Interface edits in a nanobody designed against an aminoacyl-tRNA synthetase domain

The target was an aminoacyl-tRNA synthetase class I anticodon-binding domain-containing protein from Verrucomicrobiota.

Target sequence: MRDGRSAKSGITAFEAVEKLCQRYASLADWTHPALDAALRALALESGVKAAALIHPCRVAVSGKAGGPSLFHLLEVLGRDRVLNRLATARERLKLND

Starting nanobody, numbered sequentially along the chain: QVQLQESGGGLVQPGGSLRLSCIASGRTSGLSDMGWFRQVPGKERTFVSGIELSSGSAYYVNSVKGRFTISRDRAKNTVYLQMNSLKPEDTAVYYCAAYDDTANRRYWGQGTQVTVSS

Computed backbone of the complex, before any changes:
């Protein structure tokens, strides 16, 4: 489901977090190159720039709009913590719609 | 607009090799990434490999790492997928994809059939 405000970006923050949560849940290797590759693949698959996935992901896992390499942060935080934070952010974005 | 033309598909025995090509034409200056997806009947297209055109940084799904190599020729607006050690499960229609960061749009090619017969 898409809202008209996201038409130019091609994806809402809710959609980005939802898709990343699903994609990362099935990721075999939890390493920064694998996390990077999965996100870029999802961006290409979704028809959006990688930044449209990176920004909502960073906010979801760190609470900040900026910072160092997202994928190194995800690797250090670990699979369970990242997936929990993505799931929590997804529910918050759903409620605020 | 961007047009993508694939070539290089065909029939090969297990363990064999194929090289796919995808030529981008039209307004290609905004393209940031190109790559390959594949699709078997009844299933969604799934990612295979991609490359960031400016840096040449390549990325792959785990099931093809070590067997497939993506590369680009910037002068010819072309990407290649060298597919080695092919398996029957690699059988699919392979689609070229390109993302235009300026137009905020993804383009698809028409697809090329790869068949690995056991």
């Amino acid at each position: 489901m898409r809202d008209g405000r996201s038409a130019k970006s091609g994806i809402t923050a809710f959609e980005a977090v939802e898709k990343l949560c699903q994609r990362y849940a099935s990721l075999a290797d939890w390493t920064h190159p694998a996390l990077d590759a999965a996100l870029r693949a999802l961006a290409l698959e979704s028809g959006v720039k990688a930044a449209a996935l990176i920004h909502p992901c960073r906010v979801a896992v760190s609470g900040k709009a900026g910072g160092p390499s997202l994928f190194h942060l995800l690797e250090v935080l670990g699979r369970d913590r990242v997936l929990n934070r993505l799931a929590t952010a997804r529910e918050r974005l759903k409620l605020n719609d | 607009q961007v047009q993508l033309q694939e070539s290089g598909g065909g029939l090969v025995q297990p363990g064999g090799s194929l090289r796919l090509s995808c030529i981008a034409s039209g307004r290609t200056s905004g393209l940031s990434d190109m790559g390959w997806f594949r699709q078997v009947p009844g299933k969604e297209r799934t990612f295979v490999s991609g490359i960031e055109l400016s840096s040449g940084s390549a990325y792959y799904v785990n099931s093809v790492k070590g067997r497939f190599t993506i590369s680009r020729d910037r002068a010819k607006n072309t990407v290649y997928l060298q597919m080695n050690s092919l398996k029957p499960e690699d059988t699919a229609v392979y689609y070229c994809a390109a993302y235009d960061d300026t137009a905020n749009r993804r383009y698809w090619g028409q697809g090329t059939q790869v068949t690995v017969s056991s």

All structures and effects on binding were computed rather than measured.

1. The first round made the edit Y59F in the binder's CDR2, where the tyrosine lay against target A37 and R40. Compared with the parent (the best design so far), the variant was at a large predicted disadvantage and could not be placed reliably on the target. Only a hydroxyl had been removed, which suggested that this group mattered, although no hydrogen bond accounted for it.

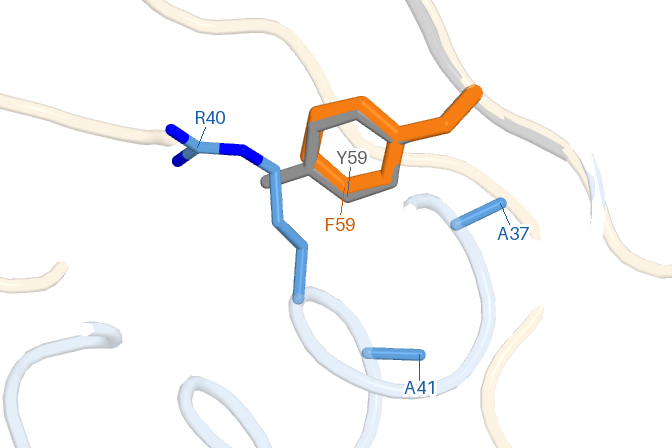
Y59F laid onto the parent's pose near target A37, R40 and A41, with the old side chain gray, the new one orange and target residues blue. Each close-up shows one of several predicted models, with close polar atoms joined by dashes; the description keeps to bonds found in a majority of the models.

2. E52D, D101F and R106L were introduced together. In the binder, E52 (CDR2) formed a salt bridge with target R40, D101 (CDR3) rested on K49, and R106 (CDR3) hydrogen-bonded to the backbone of E45 while touching G47. The variant was predicted to be a much worse binder, with no dependable pose. Shortening one charged side chain and making two others hydrophobic could each have been costly.

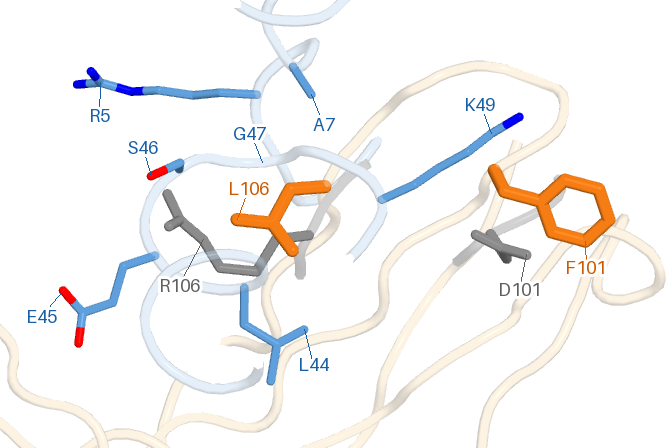
R106L and D101F near target L44, E45, G47 and K49.

3. This round combined G35I, Y59W and Y99F. Binder G35 (CDR1) grazed target L44, and Y59 met A37 and R40. Y99 (CDR3) covered the target's G47–K49 loop and hydrogen-bonded to the K49 backbone. Predicted binding strength shrank sharply, and the complex became uncertain. Added bulk at two sites and a lost hydroxyl at the third could not be told apart as causes.

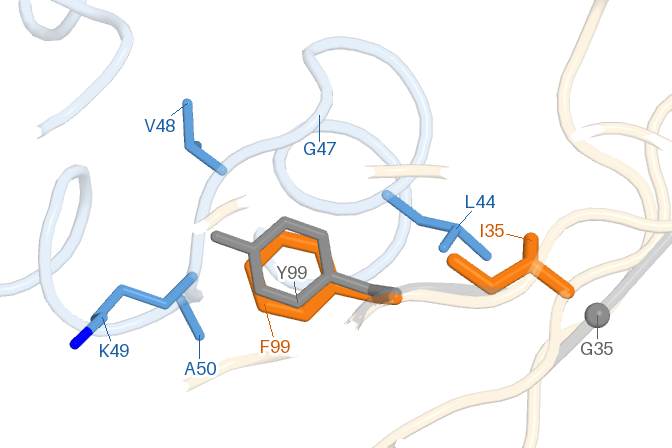
Y99F and G35I laid onto the parent's pose near target L44 and G47–K49.

4. R106K was tested alone, replacing the binder arginine that bonded to the target's E45 backbone and touched G47. Once it was made, the modelled interaction was severely undermined and no clear pose emerged. Lysine kept the positive charge, so the site probably depended on the reach and multiple hydrogen-bond donors of arginine's guanidinium group.

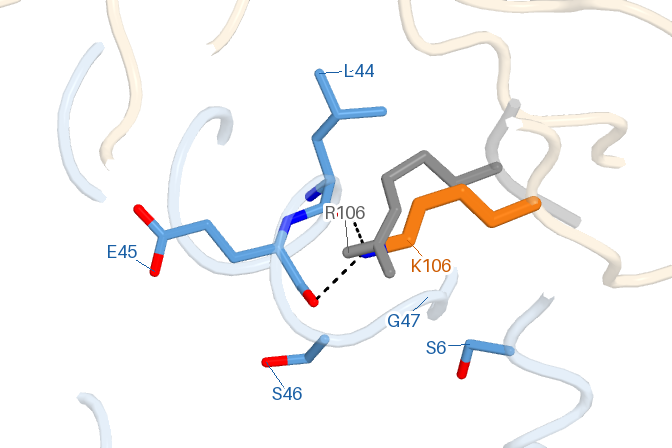
R106K near target L44, E45, S46 and G47.

5. Y59W on its own enlarged the binder ring that faced target A37 and R40. The prediction was a large reduction in binding, without a trustworthy placement. Together with round 1, this implied that aromatic character was not enough, and that this stretch of helix suited tyrosine's particular shape and polar tip.

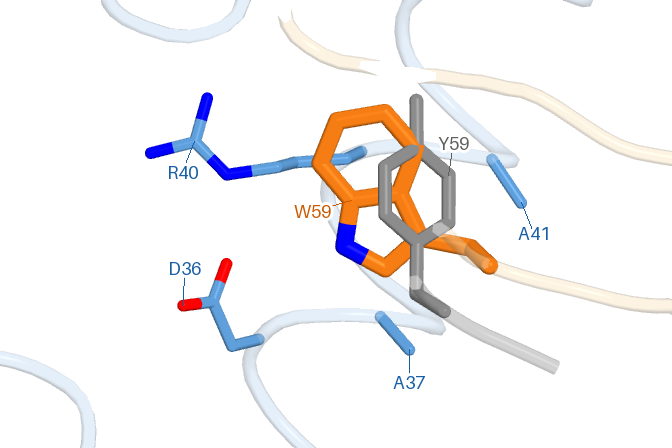
Y59W near target D36, A37, R40 and A41.

6. D33E lengthened an acidic residue in the binder's CDR1 that had no consistent contact with the target. The predicted advantage lay heavily with the parent, and the variant found no settled position. The contacts did not explain why one extra methylene mattered so much.

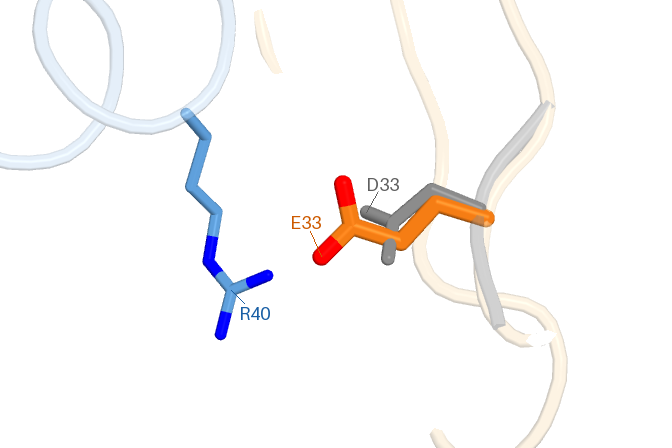
D33E laid onto the parent's pose near target R40.

7. D33L, G35S and Y99F altered, respectively, a binder aspartate with no regular partner, the glycine skirting target L44 and the tyrosine on G47–K49. The result was expected to bind much more poorly and gave no reliable complex. A lost charge, a new side chain near L44 and a lost hydroxyl were all possible causes.

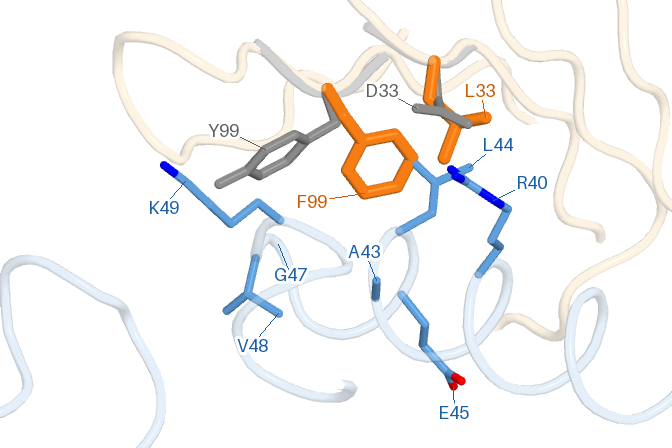
Y99F and D33L laid onto the parent's pose near target R40, L44 and G47–K49.

8. G35I alone placed a branched side chain where the binder's glycine only brushed target L44. Computed binding strength fell steeply, and the pose was left undefined. Although isoleucine is a natural partner for leucine, there was probably too little room for it here.

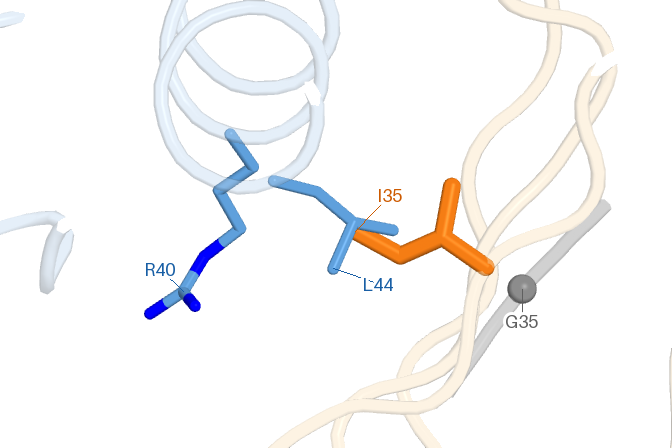
G35I laid onto the parent's pose near target R40 and L44.

9. Y99I replaced the binder tyrosine that lay over target G47–K49 and bonded to the K49 backbone. With this edit the predicted interaction was strengthened, and the variant became the parent. I99 gave up the hydrogen bond but kept the loop contacts and also reached L44. Binder F47, E52 and Y59 gained packing against target L44, R40 and A41, respectively, and binder D33 now formed a salt bridge with R40. A compact hydrophobic side chain appeared to let the surfaces sit closer together.

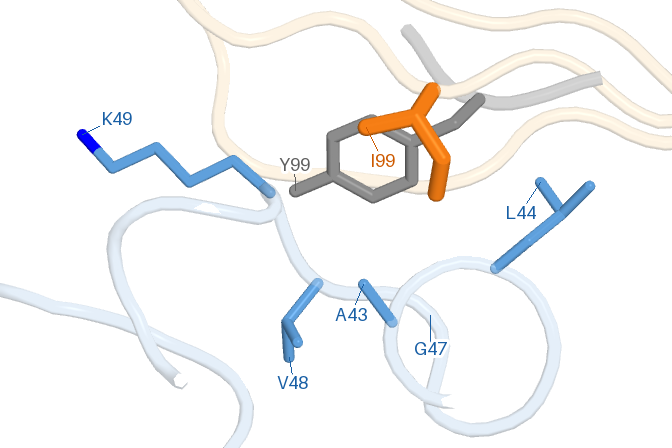
Y99I near target L44, G47, V48 and K49.

10. D33Y, E52Y and A97L were added to this parent. Binder D33 and E52 both formed salt bridges with target R40, and A97 (CDR3) lightly touched L44. The edits were predicted to reduce binding greatly, and the pose shifted. Y33 bonded to the target backbone at A43 and V48 and lay against L44, V48 and K49. Y52 bonded to the R40 backbone and rested on R40 and L44, while L97 met G47. Despite these and other new contacts, both salt bridges were gone, and binder F37, F47 and Y59 lost target L44, A41 and R40, respectively. The added bulk had probably displaced the binder from a better fit.

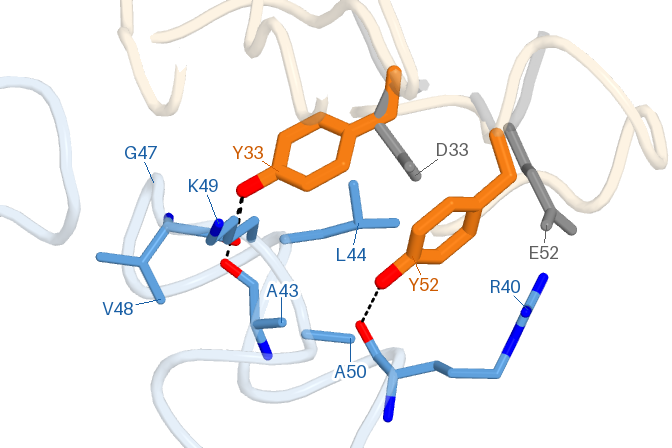
D33Y and E52Y near target R40, A43, L44, V48 and K49, with the parent laid onto the variant's pose.

11. D33Y, E52D and A97L again changed the binder's two acids at target R40 and its alanine beside L44. The prediction favored the parent by a wide margin, and the variant had no credible pose. Keeping a shorter acid at position 52 thus did not make up for the other edits, though its own effect was not isolated.

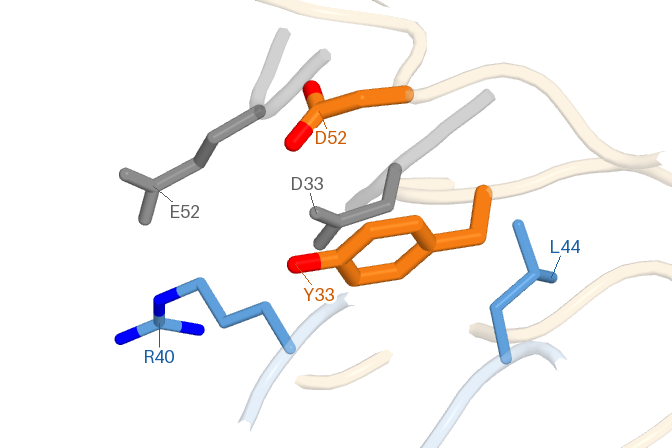
D33Y and E52D near target R40 and L44.

12. D33Y was then made alone, at the binder aspartate paired with target R40. This was predicted to be a far weaker binder, and its placement was unresolved. Losing the charge pair or crowding the site could explain this, and may also have contributed in rounds 10 and 11. Since glutamate had fared badly on the earlier parent, side-chain size probably mattered as well as charge.

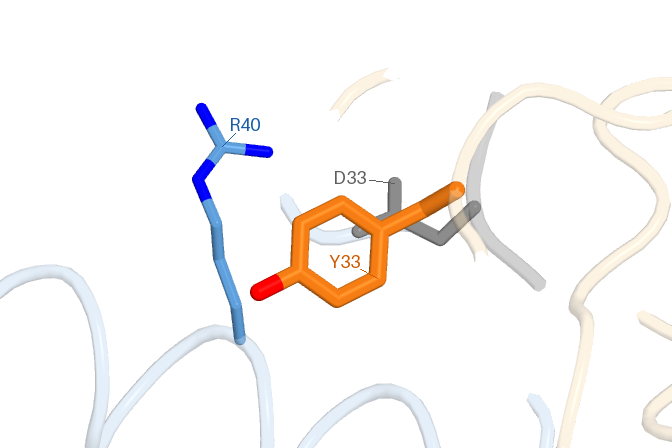
D33Y near target R40.

13. R105S changed a residue of the binder's CDR3 that made no lasting contact with the target. Predicted binding strength dropped markedly. The serine made none either, but neighboring binder N104 lost its hydrogen bond to the backbone of target S9. R105 may therefore have acted indirectly, by supporting the shape of CDR3.

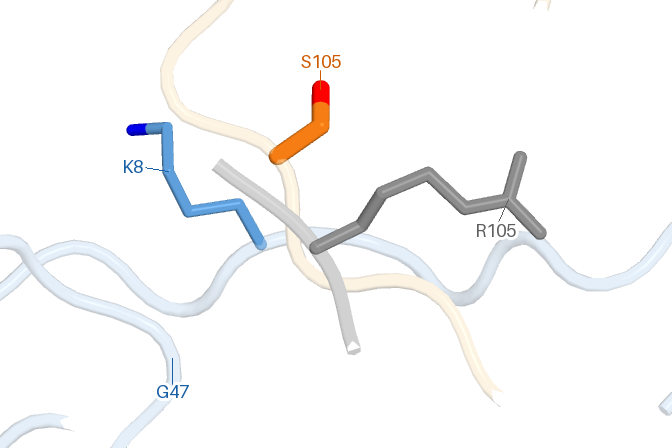
R105S near target K8 and G47.

14. G35W, N104Q and R106Y were made together. In the parent, G35 just reached target L44, N104 bonded to the S9 backbone, and R106 bonded to the backbones of L44 and E45 while lying on G47. The modelled interaction was badly undermined, leaving no convincing pose. Rounds 4 and 8 cast suspicion on the edits at 106 and 35, and the effect of N104Q remained unknown.

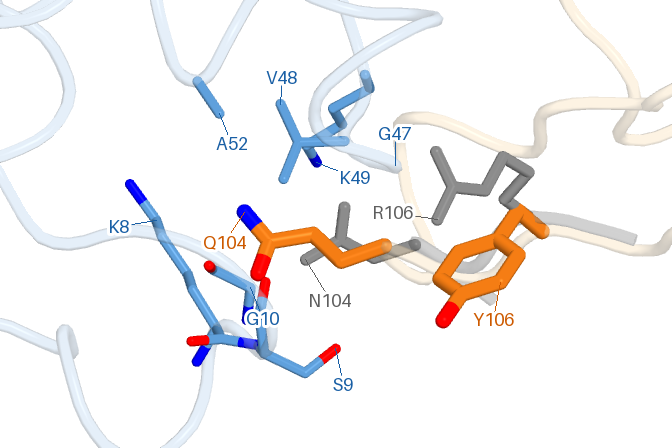
R106Y and N104Q laid onto the parent's pose near target K8, S9, G47 and K49.

15. I99W put a large ring in place of the binder isoleucine that contacted target L44 and G47–K49. A large loss of binding was predicted, and no pose could be assigned with confidence. The site had held tyrosine and preferred isoleucine, so tryptophan probably exceeded the available space.

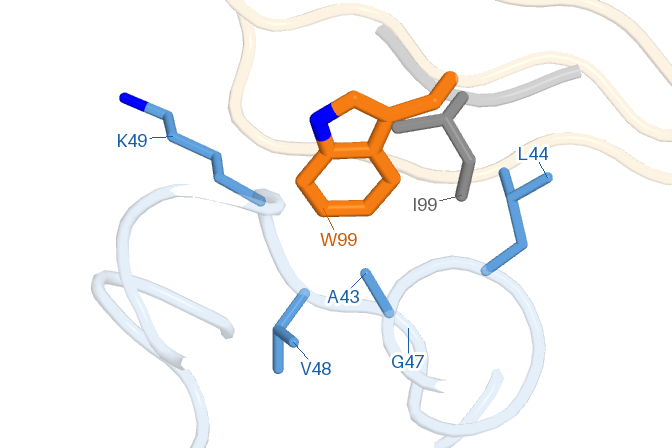
I99W near target L44, G47, V48 and K49.

16. This round combined G30S, E52V and D101E. Binder G30 (CDR1) had no regular target contact, E52 both touched and formed a salt bridge with target R40, and D101 lay against K49. The predicted advantage went to the variant, and all three edits were carried forward. S30 remained without a steady partner, V52 kept the packing on R40 without the salt bridge, and E101 still met K49. Binder N104 now lay against K49 and bonded to its backbone. No single edit could be credited, but an acid at 52 was evidently dispensable here, perhaps because D33 still paired with R40.

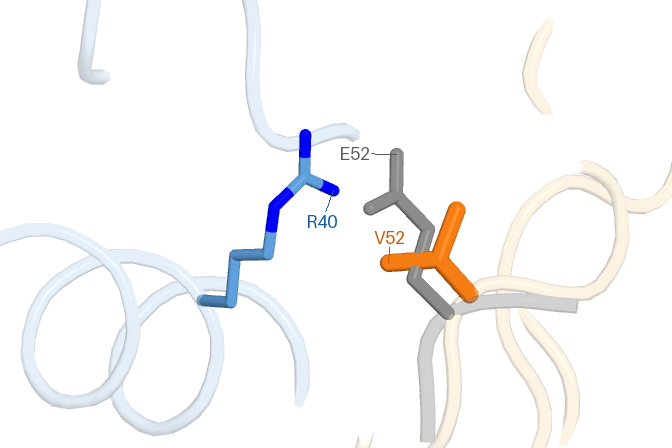
E52V near target R40.

17. I99V removed one carbon from the binder side chain spanning target L44 and G47–K49. The variant was expected to bind far less well than the new parent. V99 kept L44 and G47 but lost V48 and K49, and binder N104 lost both its packing and its hydrogen bond at K49. Valine appeared too short to bridge the target's helix and loop.

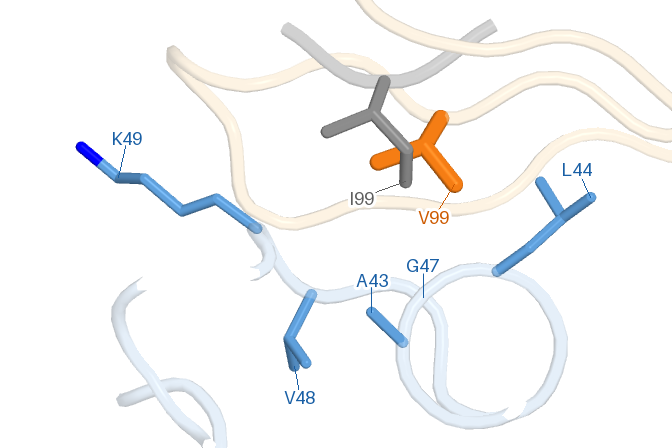
I99V near target L44, G47, V48 and K49.

18. Y59S removed the binder ring that by now covered target A37, R40 and A41. Computed binding strength declined sharply, with no well-defined complex. Serine retained a hydroxyl but lacked tyrosine's reach and packing surface. Taken with the phenylalanine and tryptophan variants, this suggested that both the ring and its hydroxyl were needed.

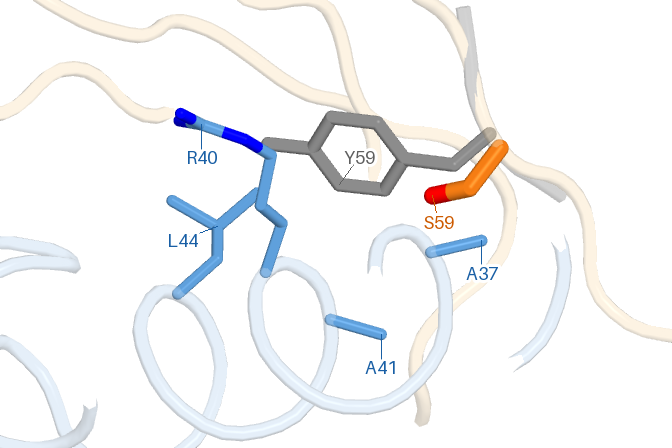
Y59S laid onto the parent's pose near target A37, R40, A41 and L44.

19. R106H replaced the binder arginine that bonded to the backbones of target L44 and E45 and touched G47. Once this edit was made, the predicted interaction was greatly weakened and the pose became doubtful. Histidine is shorter and mostly uncharged, and like lysine it probably could not reproduce arginine's hydrogen bonds at the end of the helix.

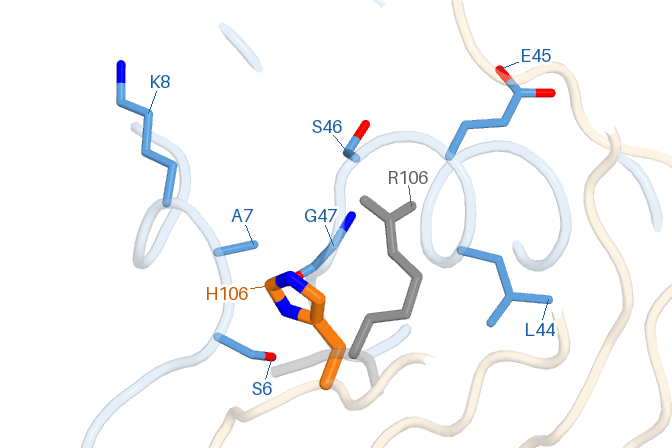
R106H near target L44, E45, S46 and G47.

The best design overall came from round 16 and carried G30S, E52V, Y99I and D101E. It was predicted to bind far better than the starting nanobody, although its modelled interface was only moderately confident.

Final sequence: QVQLQESGGGLVQPGGSLRLSCIASGRTSSLSDMGWFRQVPGKERTFVSGIVLSSGSAYYVNSVKGRFTISRDRAKNTVYLQMNSLKPEDTAVYYCAAIDETANRRYWGQGTQVTVSS

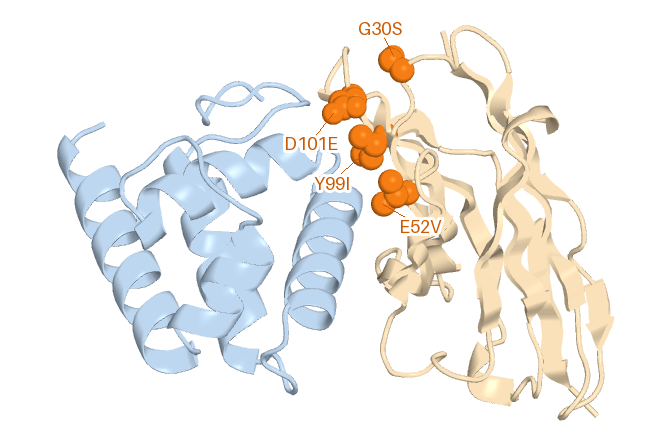
The whole final complex, with the target pale blue, the binder pale orange and the side chains that differ from the start as orange spheres.

The predictions favored a binder that fitted closely along the target's helix from A37 to E45 and the following G47–K49 loop. Three binder positions stood out: tyrosine at 59 against A37, R40 and A41; isoleucine at 99, spanning L44 and the loop; and arginine at 106, bonding to the backbones of L44 and E45. Target R40 was best met by a short acid at binder position 33, with valine at 52 sufficient for packing. Target K49 was flanked by binder E101 and N104, though neither was tested alone. The binder's framework residues F37 and F47, never edited, supplied aromatic packing on L44 and E45.

The predictions argued against bulk at binder positions 33 and 35, a large ring or a shorter side chain at 99, and even conservative replacements of Y59 or R106. They also favored keeping R105, despite its lack of steady contact with the target.